# Reading a minibinder's interface with a DUF7768 domain

The surface this binder covers on the DUF7768 domain-containing protein is built from helices, strands and a little loop. It is rich in leucine and phenylalanine, with some polar and positively charged side chains among them.

Target sequence: MGVNKFNSEGYYDPTPYVAITNVIKGLKTEKNSVFKPLVYICSPYLGNIEINVKKARTFCRFALEMNCIPLAPHLLFPQFMNDDIPQERELAMFMNMVLLGKCNELWVFGNTISNGMAQEIEKAKKRRQLIRYFNEKLQEVGSL

Starting minibinder, 77 residues: SYAGRLKRAARRMARRAAKLGNPTMREVLRKLLELALKYAGQPDDIDAMIIARQFVILMKILLEIGRKEDAEEAARN

Predicted complex (target, then binder):
């Protein structure tokens, strides 16, 4: 549950996707809605990419269930960026840091920290952002 | 509908993105529109809706960057 119905748009519409609808409204009218943290999903990508993508989608669903707005750049950038083109790779790296800076929290998943994940964690520490750690069973832990 | 709202937001941002001075940003935002519409076209798939929203967020951030670049360029000239 966790999200109040939004009346500023006129008609009440209780669809089965109420959580997503409220997240969309939060994007456009966030100052008028119940606050939901924007959380950066930090998890492995390289290695077994297919498995890592499926896991990252699960982590996004988990964040949504926790009344947060998930943002997982490694689910997004590979769909429209070509790492073989240096300008696109640089843009993706730049955007990772911008997106992390826009998030309220960094959520780190799993027991293994890749080099890319380590860079994101270090940046969040320097920015004094809240960092939360979860094992692959989605249980919050103190540290890895 | 929420899917309709995602599509409208993506289309609105794409129209603004077409006016950006940076051709790379125009092309990236055009690709992001295509992806946002693809995922928002699956309204019964919760994973697709979650991803569609993330593409809309990404479009908003990139559009803000592109508009800031245009404003800075205009200020120099």

Each round edits the binder's current lead and compares the variant with it. All structures, and all verdicts on binding, are computed rather than measured.

## Round 1

Problem: Is Asp44Gly a gain-of-affinity substitution?

Solution: No, predicted affinity falls sharply, and the variant has no reliable bound position. Binder Asp44 sits in a loop and makes no lasting target contact, so contacts do not explain the loss. Glycine may loosen the loop leading into helix 3.

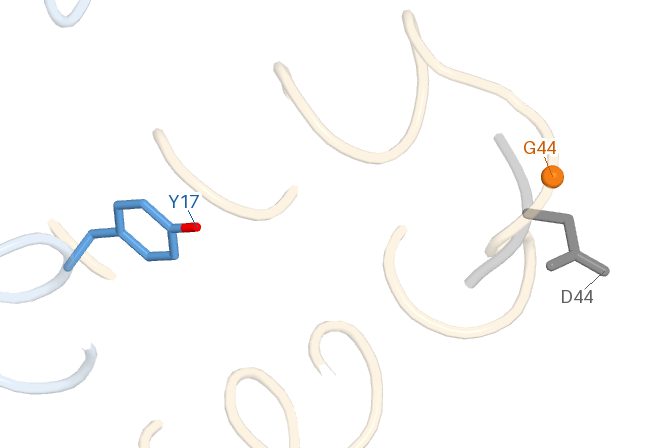
Asp44Gly near target Tyr17, with the old side chain gray, the new one orange and target residues blue. Here and below, any dashes link polar atoms that lie close in one sampled model; the discussion ignores those that don't recur across predictions.

## Round 2

Problem: Does Ile65Phe improve complementarity with the target?

Solution: Yes, predicted binding improves greatly. On binder helix 3, Ile65 only grazes target Met95 and Val98, whereas phenylalanine rests against Phe94 and Val98. The larger ring probably reaches a hydrophobic patch that isoleucine cannot cover. The binder also shifts, its Lys31 replacing its Phe55 against target Phe80. This variant becomes the current lead.

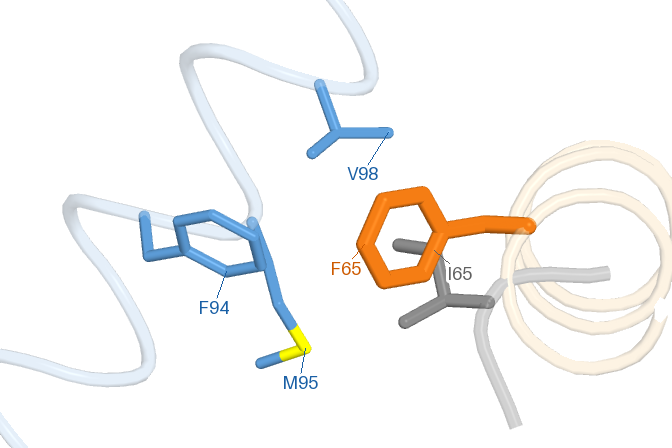
Ile65Phe with target Phe94, Met95 and Val98.

## Round 3

Problem: Consider Arg53Lys. Does it raise, lower or preserve binding?

Solution: It lowers predicted binding. Arg53, on binder helix 3, lies against target Ile69, while lysine finds no steady partner. The binder moves, and several contacts rearrange. Both residues are positive, so arginine's reach and flat end probably matter more than its charge.

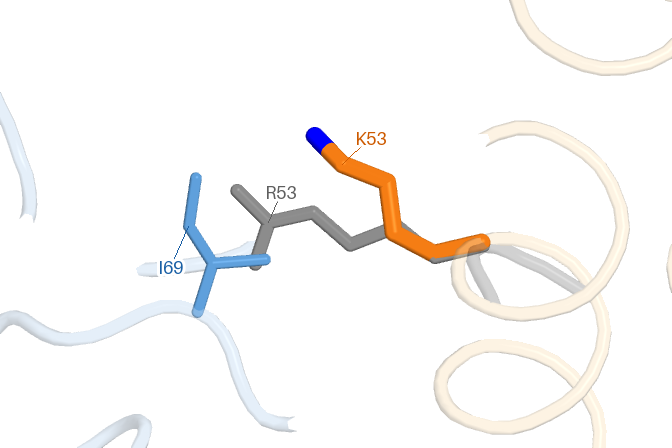
Arg53Lys with target Ile69, the old binder overlaid on the new pose.

## Round 4

Problem: Would you expect Ile50Met with Gln54Val to destabilise the complex?

Solution: Yes, severe destabilisation is predicted, with no convincing pose. On the lead's helix 3, Ile50 touches target Leu64. Binder Gln54 nestles against target Pro70, Leu71 and Leu76 and hydrogen-bonds to the Ala72 backbone. Valine's side chain cannot make that bond, a plausible cause, though methionine may contribute.

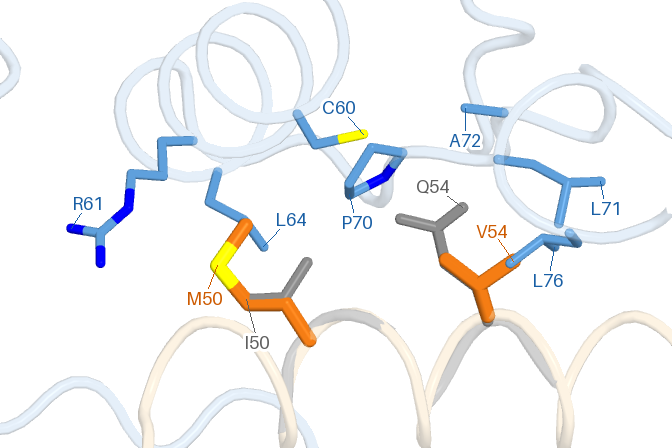
Gln54Val and Ile50Met, overlaid on the earlier pose, with target Leu64, Pro70, Leu71, Ala72 and Leu76.

## Round 5

Problem: Should Gln54Arg with Phe65Tyr go into affinity maturation?

Solution: No, the pair is predicted to undermine binding badly, leaving no dependable pose. Arginine puts extra length and charge where binder Gln54 meets the target's Ala72 backbone. Tyrosine adds a hydroxyl to the ring that lay against target Phe94 and Val98. Either could be responsible.

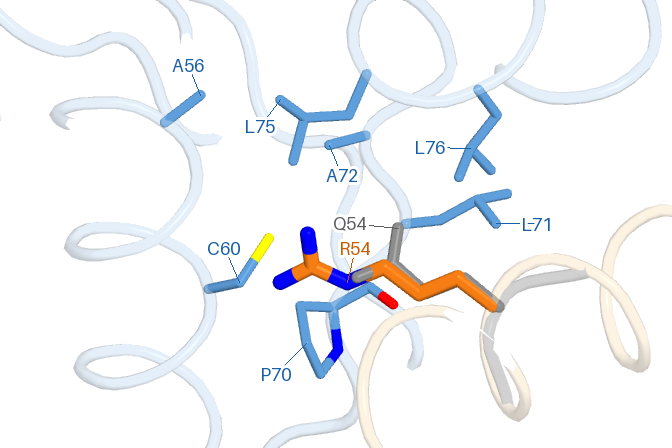
Gln54Arg, overlaid on the earlier pose, with target Pro70, Leu71, Ala72 and Leu76.

## Round 6

Problem: Is Leu32Arg a gain-of-affinity substitution?

Solution: No, computed affinity drops steeply. Leu32, on binder helix 2, presses against target Phe80; with arginine, the binder cannot be placed with confidence. A long, charged side chain probably fits poorly at this close hydrophobic contact.

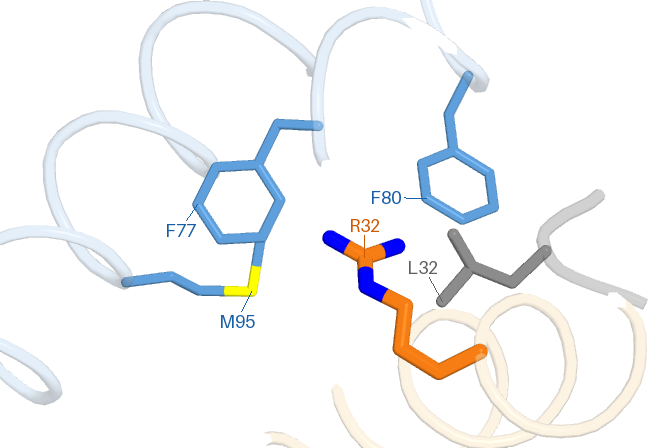
Leu32Arg with target Phe77, Phe80 and Met95.

## Round 7

Problem: Does Leu35Met with Ile51Leu improve complementarity at the interface?

Solution: Yes, modelled binding improves. On binder helix 2, Met35 keeps leucine's contact with target Phe80 but drops Gln79. On helix 3, Ile51 sat against target Leu75 and Leu76, whereas Leu51 only brushes target Arg57, Leu76 and Gln79. Binder Leu62 gains target Leu99, but the contacts do not clearly explain the improvement, and neither edit can be credited alone. Both enter the current lead.

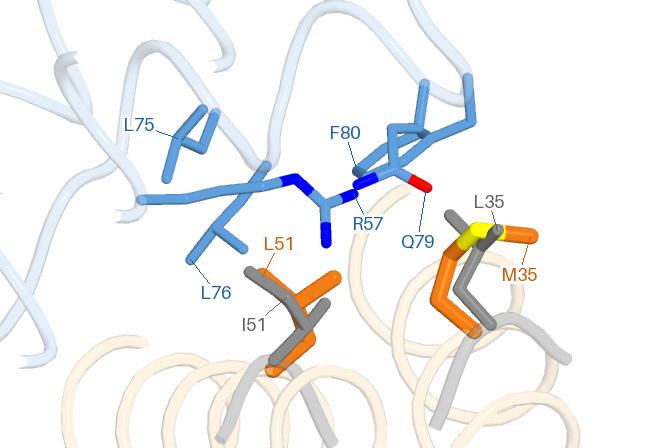
Ile51Leu and Leu35Met with target Arg57, Leu75, Leu76, Gln79 and Phe80.

## Round 8

Problem: Consider Val28Ile with Arg53Trp. Does the pair raise, lower or preserve binding?

Solution: It lowers predicted binding. On binder helix 2, Ile28 keeps target Met95 and adds Leu91. Binder Trp53 keeps target Ile69 and adds Val23, Leu27 and Leu64. However, binder Ile57 loses target Leu38 and Leu71, and binder Leu58 also loses Leu71. The added bulk may ease helix 3 off the target's strands.

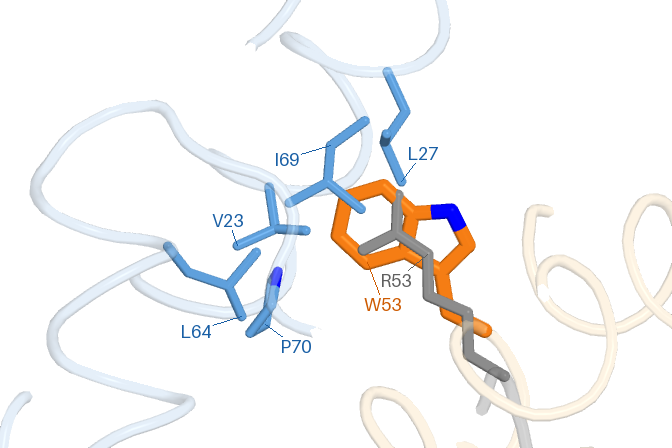
Arg53Trp with target Val23, Leu27, Leu64 and Ile69.

## Round 9

Problem: Would you expect Gln54Phe with Phe55Met to destabilise the complex?

Solution: Yes, the modelled complex is far less stable, with no trustworthy pose. Phenylalanine cannot replace binder Gln54's hydrogen bond to target Ala72, and methionine removes the neighbouring ring that touched target Leu76. Every variant replacing Gln54 has fared badly, which implicates it, although each carries a second edit.

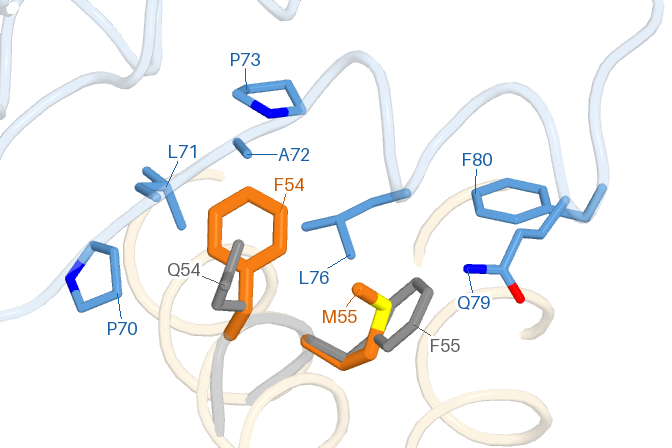
Gln54Phe and Phe55Met, overlaid on the earlier pose, with target Pro70, Ala72, Leu76 and Phe80.

## Round 10

Problem: Should Val28Asn with Ile46Arg go into affinity maturation?

Solution: No, binding is expected to suffer greatly. Binder Val28 leans on target Met95, whereas polar Asn28 merely skims target Phe80 and Leu91, and binder Thr24 loses Leu91. On helix 3, Ile46 grazes target Arg61, and its replacement grazes Arg61 and Glu65. Lost hydrophobic packing or repulsion between the arginines could explain the result.

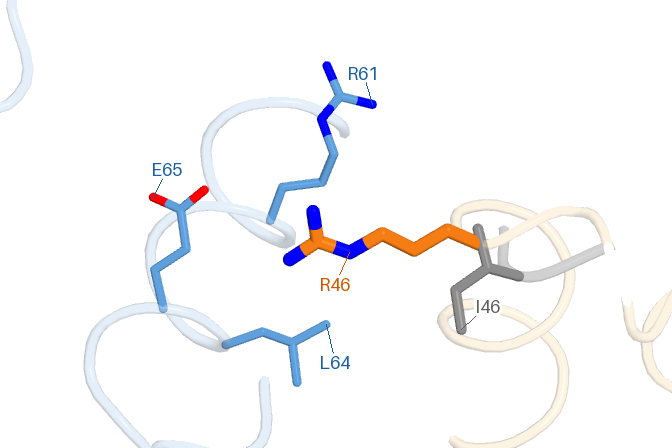
Ile46Arg with target Arg61, Leu64 and Glu65.

## Round 11

Problem: Is Met13Leu a gain-of-affinity substitution?

Solution: No, predicted affinity is essentially unchanged. Neither side chain, on binder helix 1, steadily touches the target, so this conservative hydrophobic swap presumably leaves the interface alone. It is not carried forward.

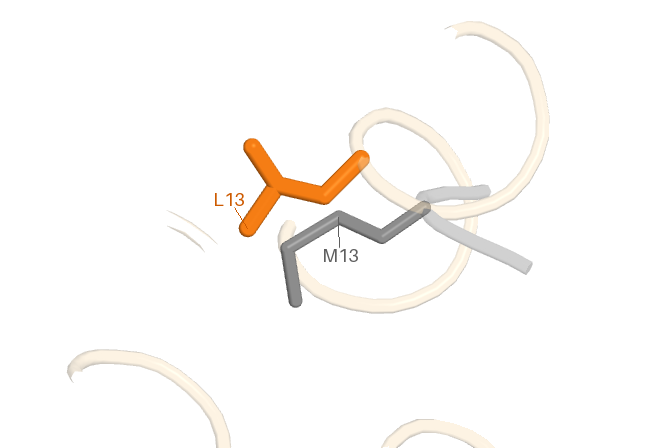
Met13Leu, with no target residue near enough to draw.

## Round 12

Problem: Does Leu51Tyr with Arg53Met improve complementarity with the target?

Solution: No, computed binding stays about the same. Binder Tyr51 settles against target Arg57, Leu75 and Leu76, where leucine made only glancing contact. Binder Met53 retains target Ile69 and adds Ala19, Ile20 and Val23. The larger footprint brings no clear benefit, for reasons the contacts do not reveal. The current lead stands.

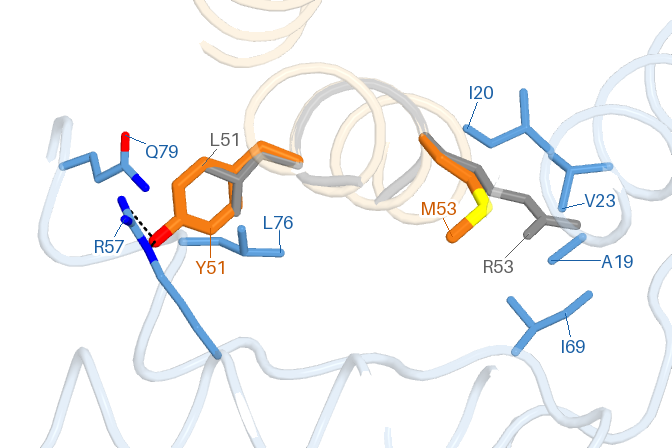
Arg53Met and Leu51Tyr with target Ile20, Val23, Arg57, Ile69 and Leu76, the old binder overlaid on the new pose.

## Round 13

Problem: Consider Ile50Trp with Arg53Trp. Does the pair raise, lower or preserve binding?

Solution: It greatly lowers predicted binding. Binder position 50 trades target Leu64 for Cys60 and Leu75, while position 53 trades target Ile69 for Pro70. The binder shifts, and its Asp47 loses a salt bridge to target Arg61. Two bulky rings a helical turn apart probably cannot fit the earlier arrangement.

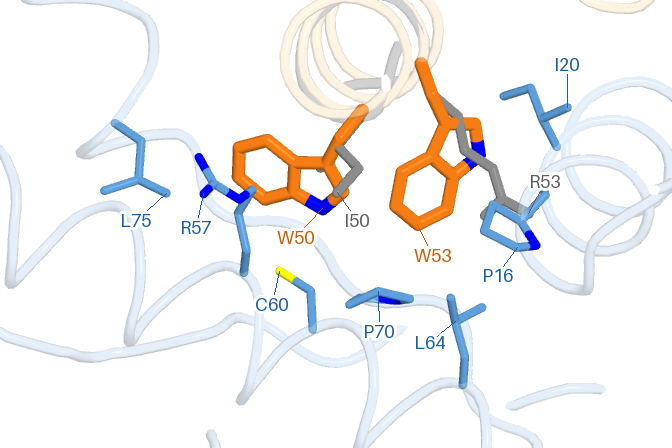
Arg53Trp and Ile50Trp with target Cys60, Leu64, Pro70 and Leu75, the old binder overlaid on the new pose.

## Round 14

Problem: Would you expect Leu58Ile with Phe65His to destabilise the complex?

Solution: No, modelled stability is about the same. On binder helix 3, Ile58 keeps target Leu71, Phe77 and Leu99 but loses Leu76. Binder His65 meets target Phe94 and Val98 as phenylalanine does, suggesting that a flat ring suits this patch even when more polar. Neither edit is kept.

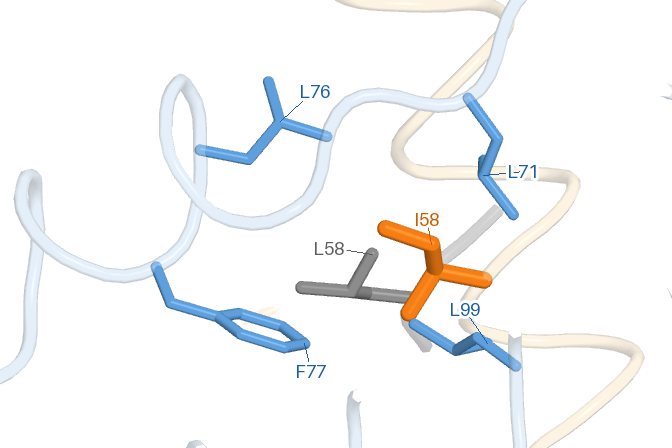
Leu58Ile with target Leu71, Leu76, Phe77 and Leu99.

## Round 15

Problem: Should Leu62Trp go into affinity maturation?

Solution: No, it is predicted to weaken binding. Leu62, on binder helix 3, fits among target Phe77, Met95 and Leu99. Tryptophan keeps Met95 but exchanges the others for target Phe94 and Val98, which binder Phe65 already covers in the lead. It seems too large for leucine's niche.

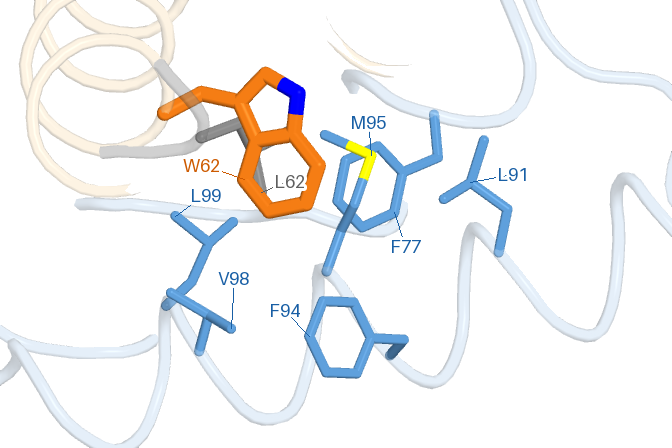
Leu62Trp with target Phe77, Phe94, Met95, Val98 and Leu99.

## Round 16

Problem: Is Lys31Phe with Leu62Glu a gain-of-affinity pair?

Solution: No, predicted affinity falls drastically, and no credible pose emerges. In the lead, Lys31 of helix 2 lies against target Phe80, and Leu62 against target Phe77, Met95 and Leu99. Burying glutamate's charge among those nonpolar residues is probably costly, though the effect of Lys31Phe cannot be separated.

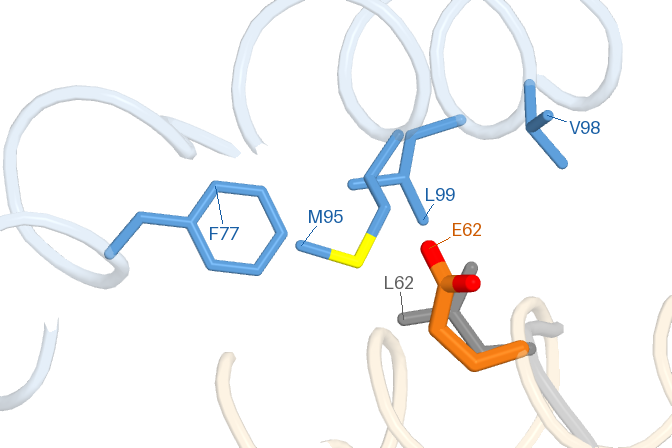
Leu62Glu, overlaid on the earlier pose, with target Phe77, Met95, Val98 and Leu99.

## Round 17

Problem: Does Leu51Val improve complementarity at the interface?

Solution: No, predicted binding is roughly unchanged. Binder Leu51 lightly touches target Arg57, Leu76 and Gln79, and valine brushes only Leu76. The pose shifts, bringing binder Ile46 onto target Phe6. There is apparently little packing to lose by shortening this side chain. The current lead keeps leucine.

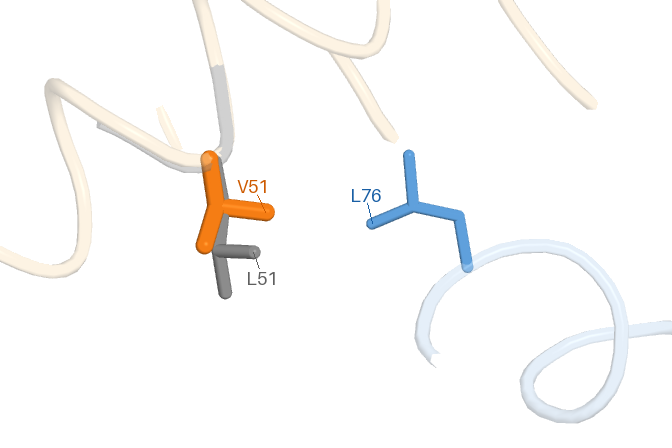
Leu51Val with target Leu76, the old binder overlaid on the new pose.

## Round 18

Problem: Consider Leu32Tyr. Does it raise, lower or preserve binding?

Solution: It lowers computed binding sharply. Tyrosine still meets target Phe80, but binder Val28, Leu58 and Leu62 lose target Met95, Leu71 and Leu99, respectively. New contacts with target Arg57, Leu75 and Gln79 apparently do not compensate. Like arginine, tyrosine may be too large and polar here.

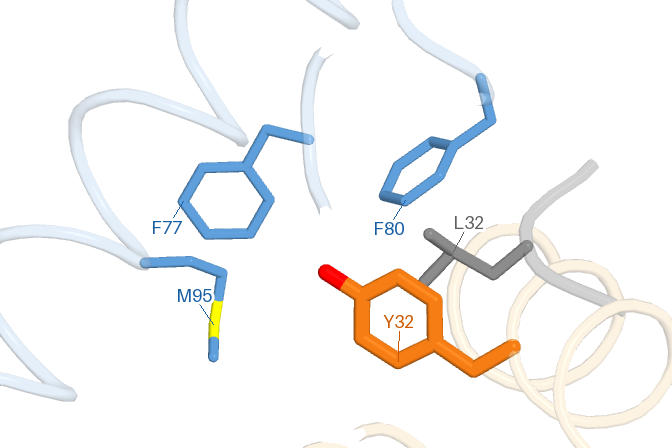
Leu32Tyr with target Phe77, Phe80 and Met95.

## What this target wants

The best design is the lead from round 7. It carries Leu35Met, Ile51Leu and Ile65Phe, and is predicted to bind far better than the start.

Final sequence: SYAGRLKRAARRMARRAAKLGNPTMREVLRKLLEMALKYAGQPDDIDAMILARQFVILMKILLEFGRKEDAEEAARN

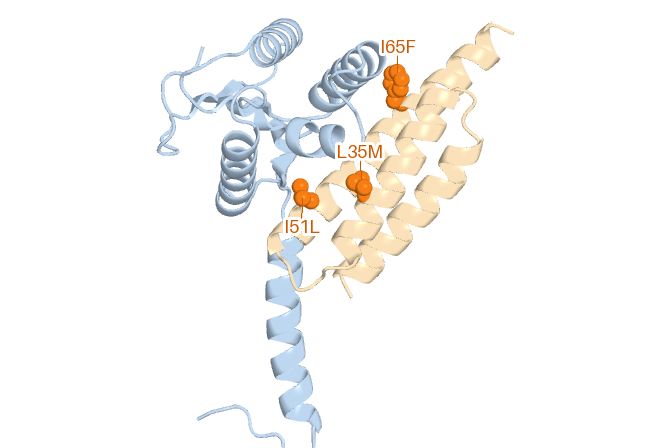
The final complex, target pale blue and binder pale orange, with side chains that differ from the start as orange spheres.

The predictions favor a hydrophobic face on binder helix 3. Its Ile50, Phe55, Ile57, Leu58, Ile61 and Leu62 cover a target surface that includes Leu64, Leu71, Leu76, Phe77 and Leu99. The clearest gain comes from a ring at binder position 65, against target Phe94 and Val98. On helix 2, binder Lys31, Leu32 and Met35 gather around target Phe80, while binder Thr24 and Val28 meet target Leu91 and Met95.

The favored design also holds three polar links: binder Gln54 to the target's Ala72 backbone, binder Asp47 to target Arg61, and binder Tyr39 to target Gln79, though none is tested alone. Binder position 53 does well with arginine against target Ile69, and accepts similarly long, flexible methionine in a paired edit. Binder positions 13 and 51 appear tolerant.

The predictions favor keeping leucine at binder positions 32 and 62 and avoiding charges or large rings there. They also argue against glycine at 44 and lysine at 53 and, on paired evidence only, against replacing Gln54, making 28 polar, or placing tryptophan at 50 or 53. Side chains that preserve the central packing tend to fare better than those that simply touch more of the target.